A minibinder for a Capnocytophaga WG repeat-containing protein

The surface that the binder covers on this WG repeat-containing protein from Capnocytophaga is made mostly of loops, with some strand residues between them, and it mixes aromatic side chains with acidic and basic ones. The binder is a helical miniprotein of 89 residues. Every structure and binding outcome here comes from computation rather than experiment.

Target sequence: MSIRAFSIQKKEHLWEFSLASFGKWKNSWDEENYFKVYKLMGIYNNIFWAFIEIGGFIGLDIETGELKYHIPEYHQTVGKTICKGKDFFRSDYFLNSEKGKILGMAMDVFIEIDLTQEPPFVTQYGLQEEFEKYNIKKANDTAGSYVVQDNLLYFYLAEKLKFGILDISTKEIIYISEPIAVVERDNSFTRLRDLKVSENKVYILDSNHTLHIFEREE

Starting binder sequence: GYSAAIEFVYELAANPELYEEASYVAEDVLSDLGWDILQAMRKGDKKKLAELKADLEKARDLFKELYDKGILTMSQAFGDFQSVWKMAN

This is the structural model for those sequences.
Amino acid sequence: MSIRAFSIQKKEHLWEFSLASFGKWKNSWDEENYFKVYKLMGIYNNIFWAFIEIGGFIGLDIETGELKYHIPEYHQTVGKTICKGKDFFRSDYFLNSEKGKILGMAMDVFIEIDLTQEPPFVTQYGLQEEFEKYNIKKANDTAGSYVVQDNLLYFYLAEKLKFGILDISTKEIIYISEPIAVVERDNSFTRLRDLKVSENKVYILDSNHTLHIFEREE
Amino acid sequence: GYSAAIEFVYELAANPELYEEASYVAEDVLSDLGWDILQAMRKGDKKKLAELKADLEKARDLFKELYDKGILTMSQAFGDFQSVWKMAN
């Protein structure tokens, strides 16, 4: 598995970074696997950032493909969390290139990487106390379970059939909906499945293929 | 336990029209099982952890079968499942 850069203007290959240099890992079926890119996030200060499945974050020089940063674990914890490990959970990590930050939410933690520091510094914020206010155990860990827009993180709770909004600066939930779908008798598997945000609207798909649309005022 | 939920996924996977639902329910089971395992590990509840690891082995068999049938993607079988497995082992 590799990350490759290609010039559209010149129609030519620029560089390739091989994940094979990280070696292999042994899966649950006793098979060896290469590491894989989970998400290509974007560029900050001429560094291209990606999240590697089971491998953490990497930063590559955008012009040469040289590995400049490898961040396998967070550096500090602020607030209460049940999570004691230092590894990153899988998440749809978001790069804010204007502020030089990577952020994401998984389990009962909010991860924030300050890319303006040398080397980048990673803080894990515990969300246990905030989640307890709303009887929330953990964030969903599936793709599409949250979206960042401006200073707000929109998320859904699949089994509770609710969506919420977290203020990224304070790490506080500023809105929690009532259940937005009805569990019909004999349909114990109704879940929310996906969330999108565009302008002032929130779009939520459920497992019954119903699309729910909510509008923020302003 | 998770035995009933895992059997339900096998039932869904027996019908090609329900393959997509089978994959969603399998992912839901994995997510909940992973959370429960993490909590048992952190509380030092060895009896509960052993029960959950047995369920994880059943889920391992399920995920392999669903992947071999084309119901699960490579990312689901080799990313999602393996992340939970690695956490537990």
């Amino acid at each position: 598995m590799s990350i490759r850069a290609f010039s559209i203007q010149k129609k030519e290959h620029l560089w390739e970074f091989s994940l094979a240099s990280f070696g292999k890992w042994k899966n649950s079926w006793d098979e060896e696997n290469y590491f894989k890119v989970y998400k290509l996030m974007g560029i900050y200060n001429n560094i291209f950032w990606a999240f590697i499945e089971i491998g953490g974050f990497i930063g590559l020089d955008i012009e040469t493909g040289e590995l400049k940063y490898h961040i396998p674990e967070y550096h500090q914890t602020v607030g209460k969390t049940i999570c004691k490990g230092k590894d990153f959970f899988r998440s749809d990590y978001f790069l804010n290139s204007e502020k030089g930050k990577i952020l994401g939410m998984a389990m009962d933690v909010f991860i924030e990487i300050d890319l303006t520091q040398e080397p980048p510094f990673v803080t894990q914020y515990g969300l246990q106390e905030e989640f307890e206010k709303y009887n929330i155990k953990k964030a969903n860990d599936t793709a599409g379970s949250y979206v960042v827009q401006d200073n707000l993180l929109y998320f859904y709770l699949a089994e509770k059939l609710k969506f919420g909004i977290l203020d990224i600066s304070t790490k506080e939930i500023i809105y929690i909906s009532e259940p937005i779908a009805v569990v019909e008798r004999d349909n114990s598997f109704t879940r929310l499945r996906d969330l999108k945000v565009s302008e002032n609207k929130v779009y939520i798909l459920d497992s019954n293929h119903t699309l729910h649309i909510f509008e923020r005022e302003e | 336990g998770y035995s009933a939920a895992i059997e339900f996924v096998y039932e869904l996977a027996a019908n090609p029209e329900l393959y997509e639902e089978a994959s969603y329910v399998a992912e839901d089971v994995l997510s909940d099982l992973g959370w429960d395992i993490l909590q048992a590990m952190r509380k030092g509840d060895k009896k509960k952890l052993a029960e959950l690891k047995a369920d994880l082995e059943k889920a391992r068999d399920l995920f392999k079968e669903l992947y071999d049938k084309g119901i699960l993607t490579m990312s689901q079988a080799f990313g999602d499942f393996q992340s939970v497995w690695k956490m537990a082992n």

Each variant is built on and compared with the reference, meaning the best design up to that point. Its replacements are carried forward only if it becomes the new reference. Target residues are always labelled as such, and all others belong to the binder.

Were the starting binder to take on Q82K, the predicted result would be a loss of binding. The replacement puts a positive charge in place of a neutral amide on helix 4. Neither design can be placed reliably on the target, so contacts cannot explain the difference.

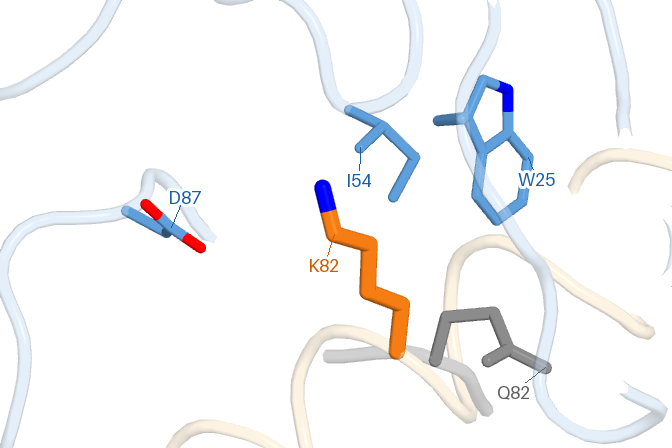
Q82K is shown near target W25, I54 and D87 with the old binder laid onto the new pose, the old side chain in gray, the new one in orange and target residues in blue. Here and below, any dashes link polar atoms that lie close in one sampled model; only those that persist from model to model count as bonds in the text.

As long as K64W is included, the binder is expected to underperform the reference. A flexible, charged side chain on helix 3 gives way to a bulky aromatic one. The binding pose is again uncertain, which leaves the cause open.

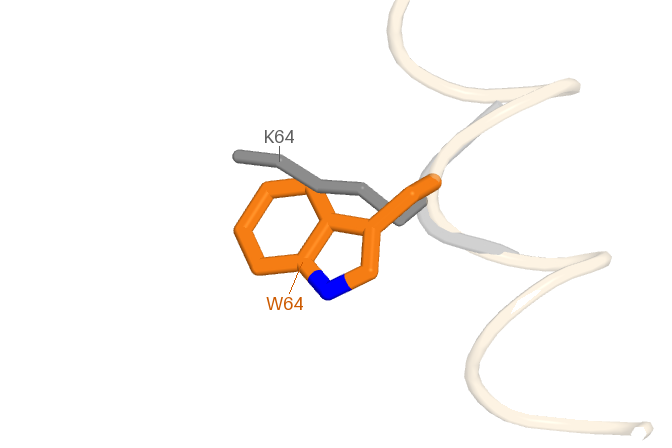
K64W is shown with the old binder laid onto the new pose and no target residue near enough to draw.

W35F and K86R together may render the binder far more potent at binding the target, by prediction, and the complex now has a well-defined arrangement. F35 on helix 2 lies against target M107, D108, K137 and K138, where a phenyl ring can meet the methionine and the hydrocarbon stems of the lysines. R86 on helix 4 rests against target I54 and D87 and forms a salt bridge with the aspartate. The credit cannot be divided between the replacements, and both enter the new reference.

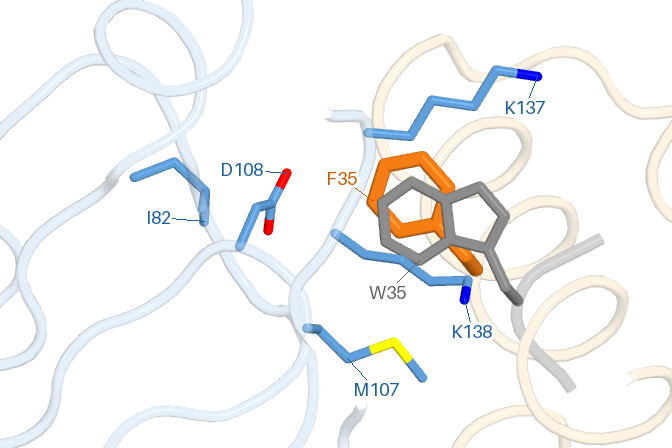
W35F is shown among target I82, M107, D108, K137 and K138.

In the R60N variant, modelled recognition of the target is improved over the reference. R60 on helix 3 already touches target S28 and W29, with hydrogen bonds that involve the backbone. N60 keeps these and adds hydrogen bonding to the same residues, which suggests that a short amide, able both to donate and to accept, fits this loop well. The gain comes despite losses elsewhere, including the hydrogen bond from Y24 to target R193. This variant becomes the reference.

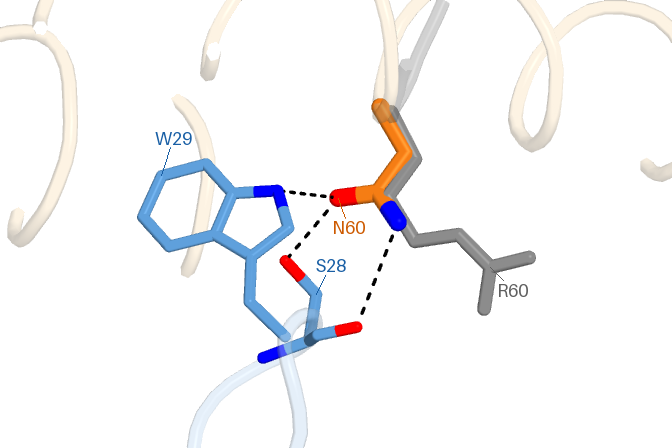
R60N is shown beside target S28 and W29.

Were the binder to take on G34I, N60W and K64L, the result would be a large loss of predicted binding. W60 still lies against target W29 but makes none of the asparagine's hydrogen bonds. L64 gives up the lysine's contact with target W29 and its salt bridge to target E31, while I34, like the glycine, only grazes target M107. Stripping polar contacts from helix 3 is a likely cause, although the replacements are not tested separately.

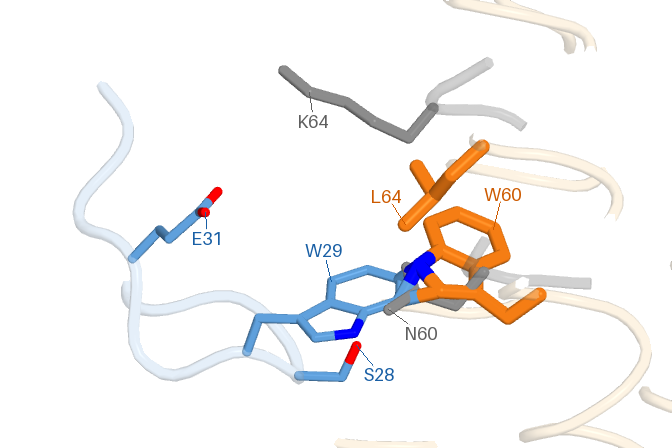
N60W and K64L are shown with target S28, W29 and E31.

With S23A, K64R and S75D included, the binder is predicted to track the reference closely. Position 23 has no lasting contact in either form. R64 does what the lysine does, lying against target W29 and pairing with target E31, and D75 turns the serine's hydrogen bond to target R90 into a salt bridge. The partners are preserved, which fits the even result, and the reference stays as it is.

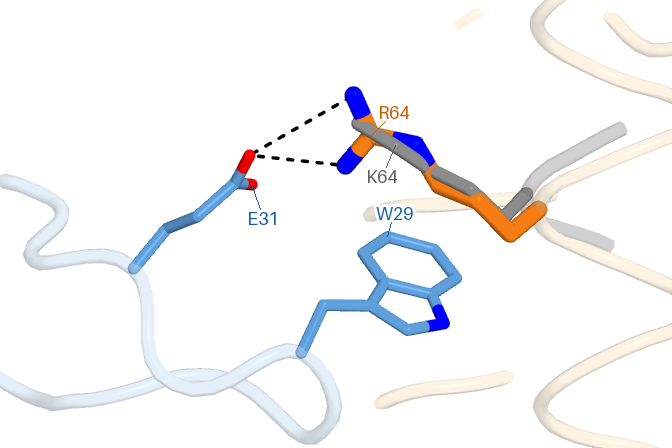
K64R is shown next to target W29 and E31.

E27D, N60V and F78Y are expected to make the binder far less potent at binding the target. V60 keeps its backbone hydrogen bond and packing with target W29, but its side chain cannot hydrogen bond, and contact with target S28 disappears. Y78 holds on to target W29 while losing the phenylalanine's contact with target N33. Position 27 makes no stable contact before or after, so the cost probably arises at 60, 78 or both.

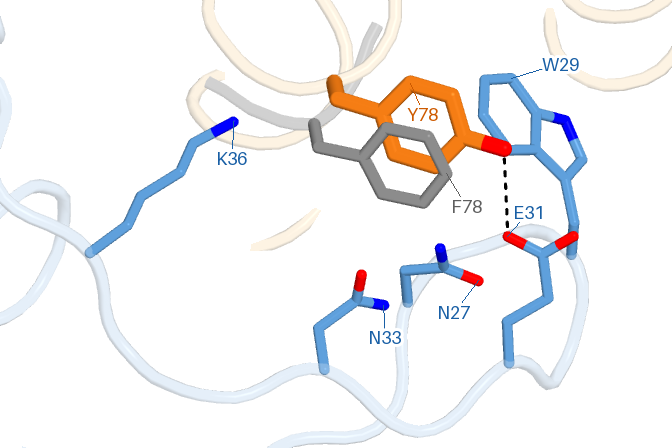
F78Y is shown with target N27, W29, E31, N33 and K36.

In the variant with S31Q, F35W and S75M, computed recognition is far poorer than in the reference. S31 hydrogen bonds to target K138, whereas Q31 only brushes that area. M75 trades the hydrogen bond to target R90 for contact with target Y38, and the larger ring of W35 no longer rests on target M107. All three side chains grow and each loses an interaction, so the extra bulk may be poorly accommodated.

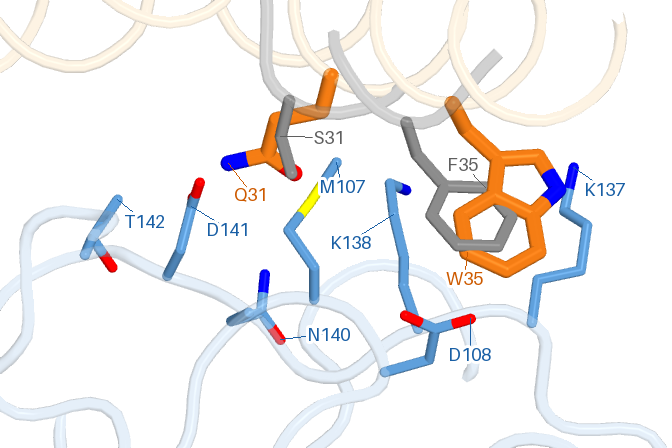
F35W and S31Q are shown with target M107, D108, K137, K138, N140 and D141.

Were the binder to take on E20Q, M74Y and D80H, the predicted result would be an improvement in binding. H80 gives up the aspartate's salt bridge to target R90, but lies against target R90 and D141 and hydrogen bonds to the latter. Histidine plausibly suits a spot with both a basic and an acidic neighbour. Y74 settles against target K36, which the methionine hardly reaches, and position 20 stays out of steady contact. Helix 2 also gains contacts: E27 with target T142, D28 with target R193 by a salt bridge, and S31 with target D141 by a hydrogen bond. No single replacement can be credited, and all three pass into the new reference.

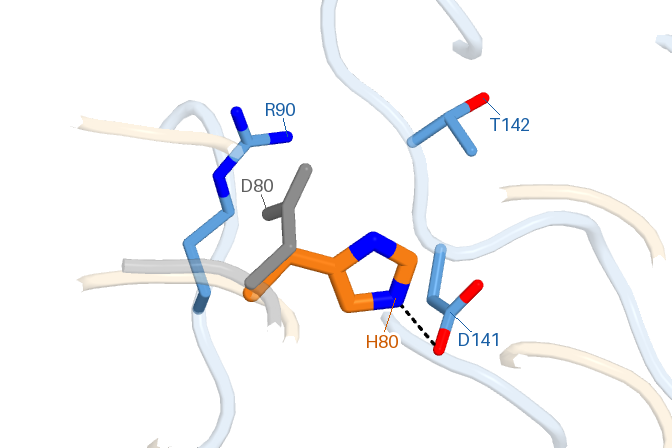
D80H is shown with target R90, D141 and T142.

As long as A77L is included, the binder is predicted to fall far short of the reference. A77 on helix 4 only skims target W29, and leucine makes fuller contact with it. Elsewhere, some contacts form, but D28 loses its salt bridge to target R193 and S75 its hydrogen bond to target E53. One reading is that there is little room here, so the larger side chain shifts the whole binder.

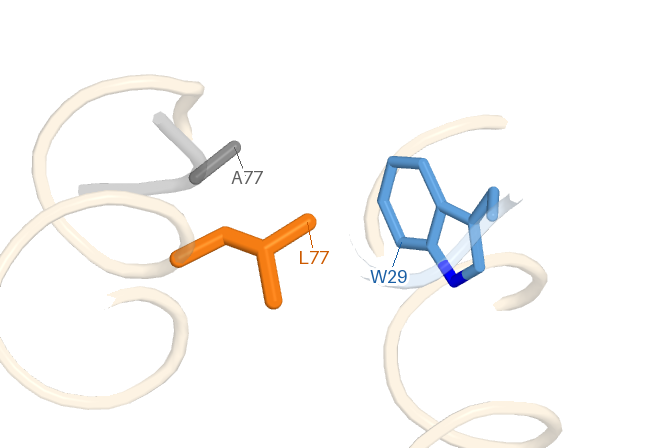
A77L is shown beside target W29.

Y74E and Q82E may leave the binder, as modelled, less potent at binding the target. E74 adds a salt bridge to its contact with target K36. E82 keeps the glutamine's hydrogen bonds to target S28 but parts from target I54, and N60 loses its packing and backbone hydrogen bond with target W29. The new charge pair apparently does not make up for the disturbance around this loop.

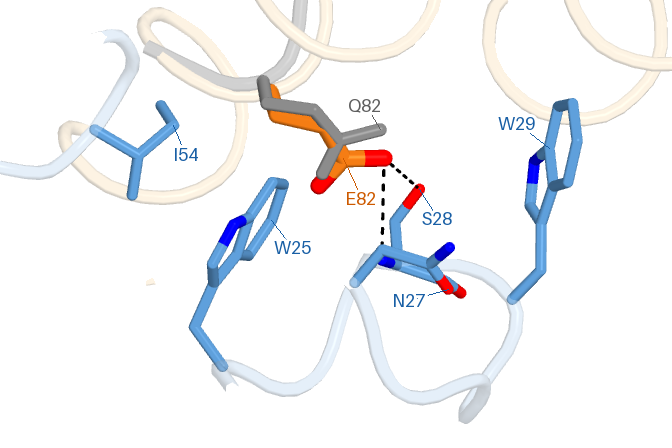
Q82E is shown with target W25, N27, S28, W29 and I54.

In the S75N variant, predicted recognition is poorer than in the reference. The serine now sits against target Y38 and hydrogen bonds to both target E53 and target R90, while asparagine retains only the bond to the arginine. A small hydroxyl seems better shaped to serve the acid and the base at once.

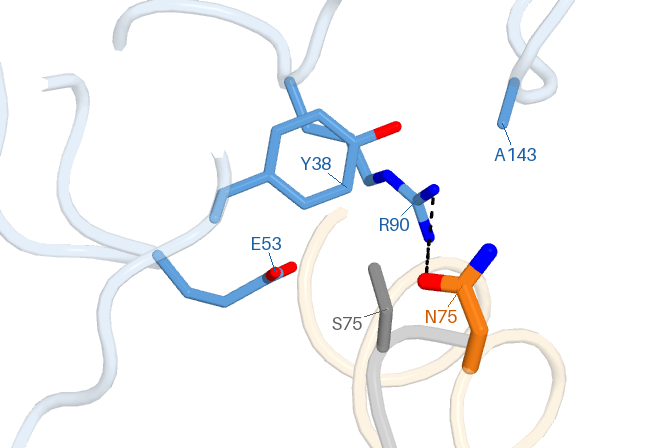
S75N is shown among target Y38, E53, R90 and A143.

Were the binder to take on D28E, F35M and H80Y, a large loss of binding would be expected. E28 exchanges the salt bridge to target R193 for one to target R191, and brings its charge close to the like charge of target E159. M35 reaches target I82 but loses target D108, as does the salt bridge from R42. Y80 keeps none of the histidine's contacts. Any of these changes could contribute.

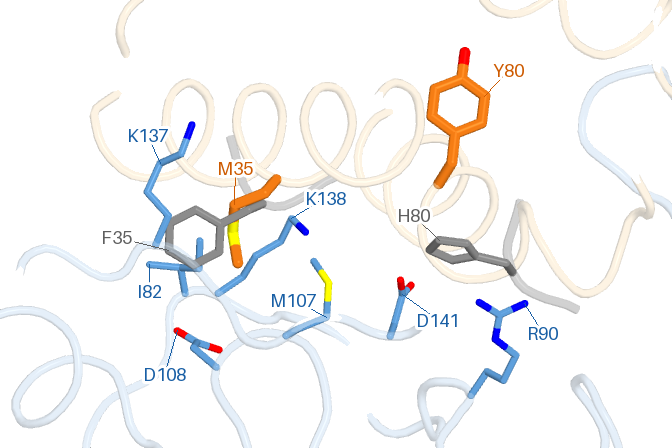
F35M and H80Y are shown with target I82, R90, M107, D108, K137, K138 and D141.

With F35H included, the binder is predicted to stay about level with the reference. Histidine remains against target K137 and K138 but lacks the phenylalanine's contacts with target M107 and D108. A flat ring along the lysines may supply much of what this position offers, and new contacts from Y24 and V25 may also compensate. The reference keeps F35.

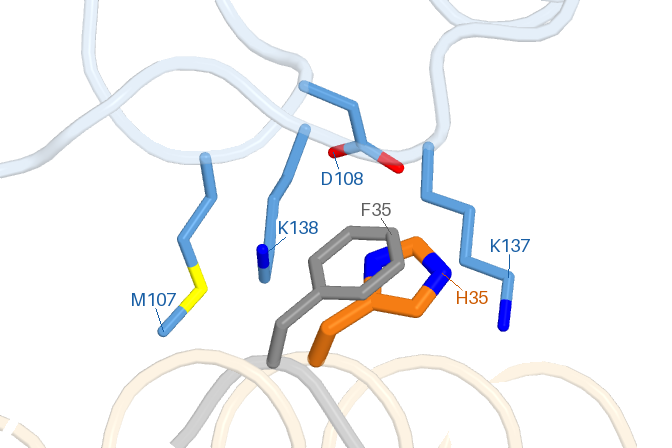
F35H is shown with target M107, D108, K137 and K138.

S31A, H80D and W85Y are predicted to render the binder less potent at binding the target. A31 has no hydroxyl with which to bond to target D141, and D80 replaces the histidine's hydrogen bond to that same aspartate with a nearby negative charge. Y85 touches target S28 just as the tryptophan does. The loss of partners for target D141 is therefore the likelier explanation.

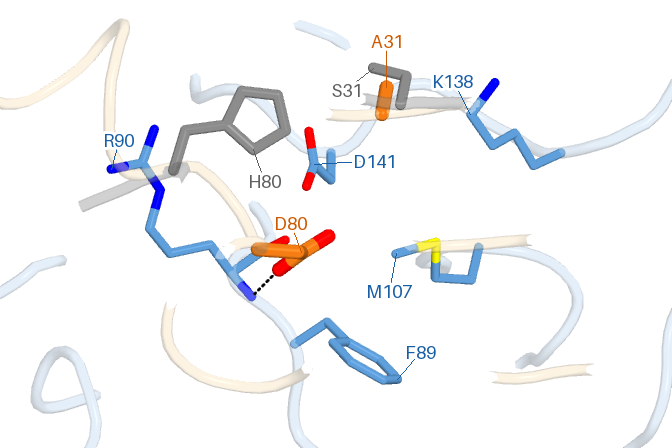
H80D and S31A are shown near target F89, R90, M107, K138 and D141, with the old binder laid onto the new pose.

In the F35Q variant, modelled recognition is far poorer than in the reference. Glutamine keeps target K137 and K138 and loses target M107 and D108, exactly as histidine does, so the partners alone do not explain the drop. The contrast suggests that a compact, rigid ring gives something that a flexible amide cannot.

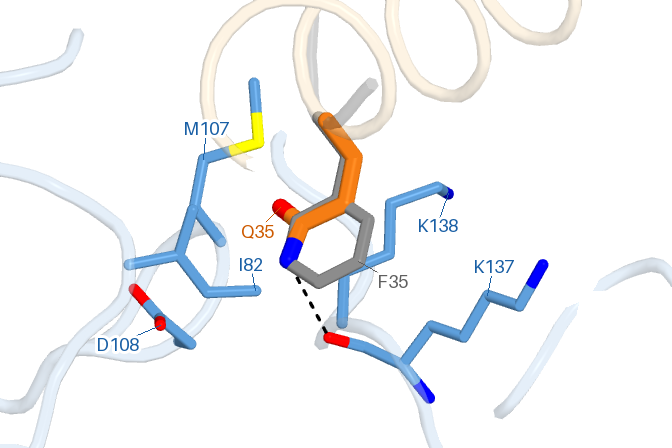
F35Q is shown among target I82, M107, D108, K137 and K138.

Were the binder to take on E27Q, S31T and H80M, the computed result would be weaker binding. Q27 loses the contact with target T142. T31 still has a hydroxyl, but only brushes the surface and does not bond to target D141, while M80 leaves target R90 and D141 for target T142. The missing hydrogen bonds to the aspartate are again a plausible cause.

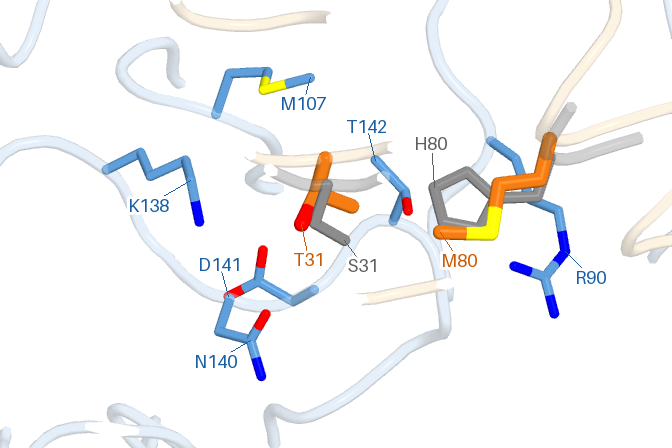
S31T and H80M are shown with target R90, M107, K138, N140, D141 and T142.

As long as S75D and Q82E are both included, the binder is expected to underperform the reference by a wide margin. D75 forms a salt bridge with target R90, but puts a negative charge near target E53, with which the serine forms a hydrogen bond. E82 again loses target I54, and the links from D28 to target R193 and from S31 to target D141 also go. S75D is tolerated in the earlier combination, where the reference has no bond from S75 to target E53, so any cost it carries seems to depend on context.

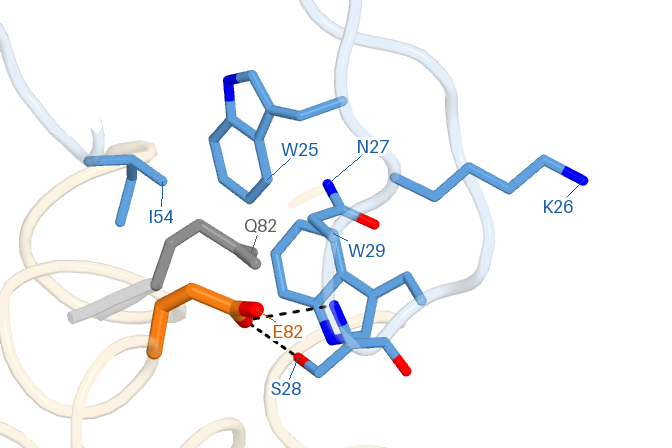
Q82E is shown with target W25, K26, N27, S28, W29 and I54.

The best design overall carries E20Q, W35F, R60N, M74Y, D80H and K86R. It is predicted to bind far better than the start, and its interface is modelled with confidence.

Final binder sequence: GYSAAIEFVYELAANPELYQEASYVAEDVLSDLGFDILQAMRKGDKKKLAELKADLEKANDLFKELYDKGILTYSQAFGHFQSVWRMAN

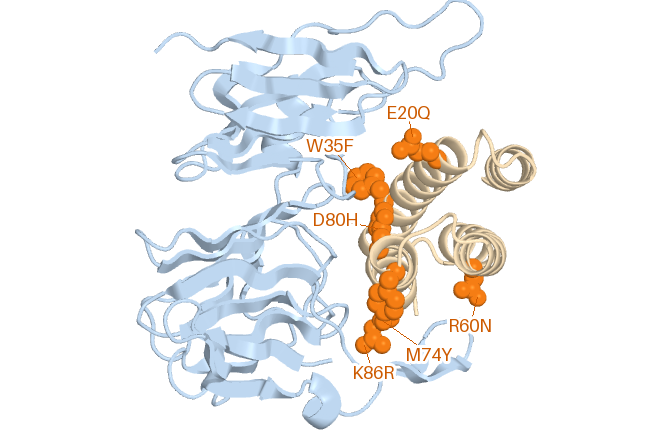
The whole final complex is shown with the target in pale blue, the binder in pale orange and the side chains that differ from the start as orange spheres.

The predictions favor a binder that grips the loop around target S28 and W29 with both hydrogen bonds and aromatic packing. That means a short amide at 60, probably a neutral glutamine at 82, and a long positive side chain at 64 to reach target E31, with F78, F81 and W85 lying alongside. At 35 they favor a modestly sized ring, phenylalanine or histidine, against target K137 and K138. Serine is preferred at 75, between target E53 and R90, and the combined variants point to S31 and H80 as hydrogen-bonding partners for target D141. Complementary charges complete the modelled interface, with E21 and D28 meeting target R193, D32 target K138, R42 target D108, and R86 target D87.

The predictions disfavor leucine in place of the small alanine at 77, glutamine at 35 and asparagine at 75. With less certainty, because the evidence comes from combined replacements, they also argue against hydrophobic side chains at 60, glutamate at 82, and acidic side chains placed next to target E53, D141 or E159.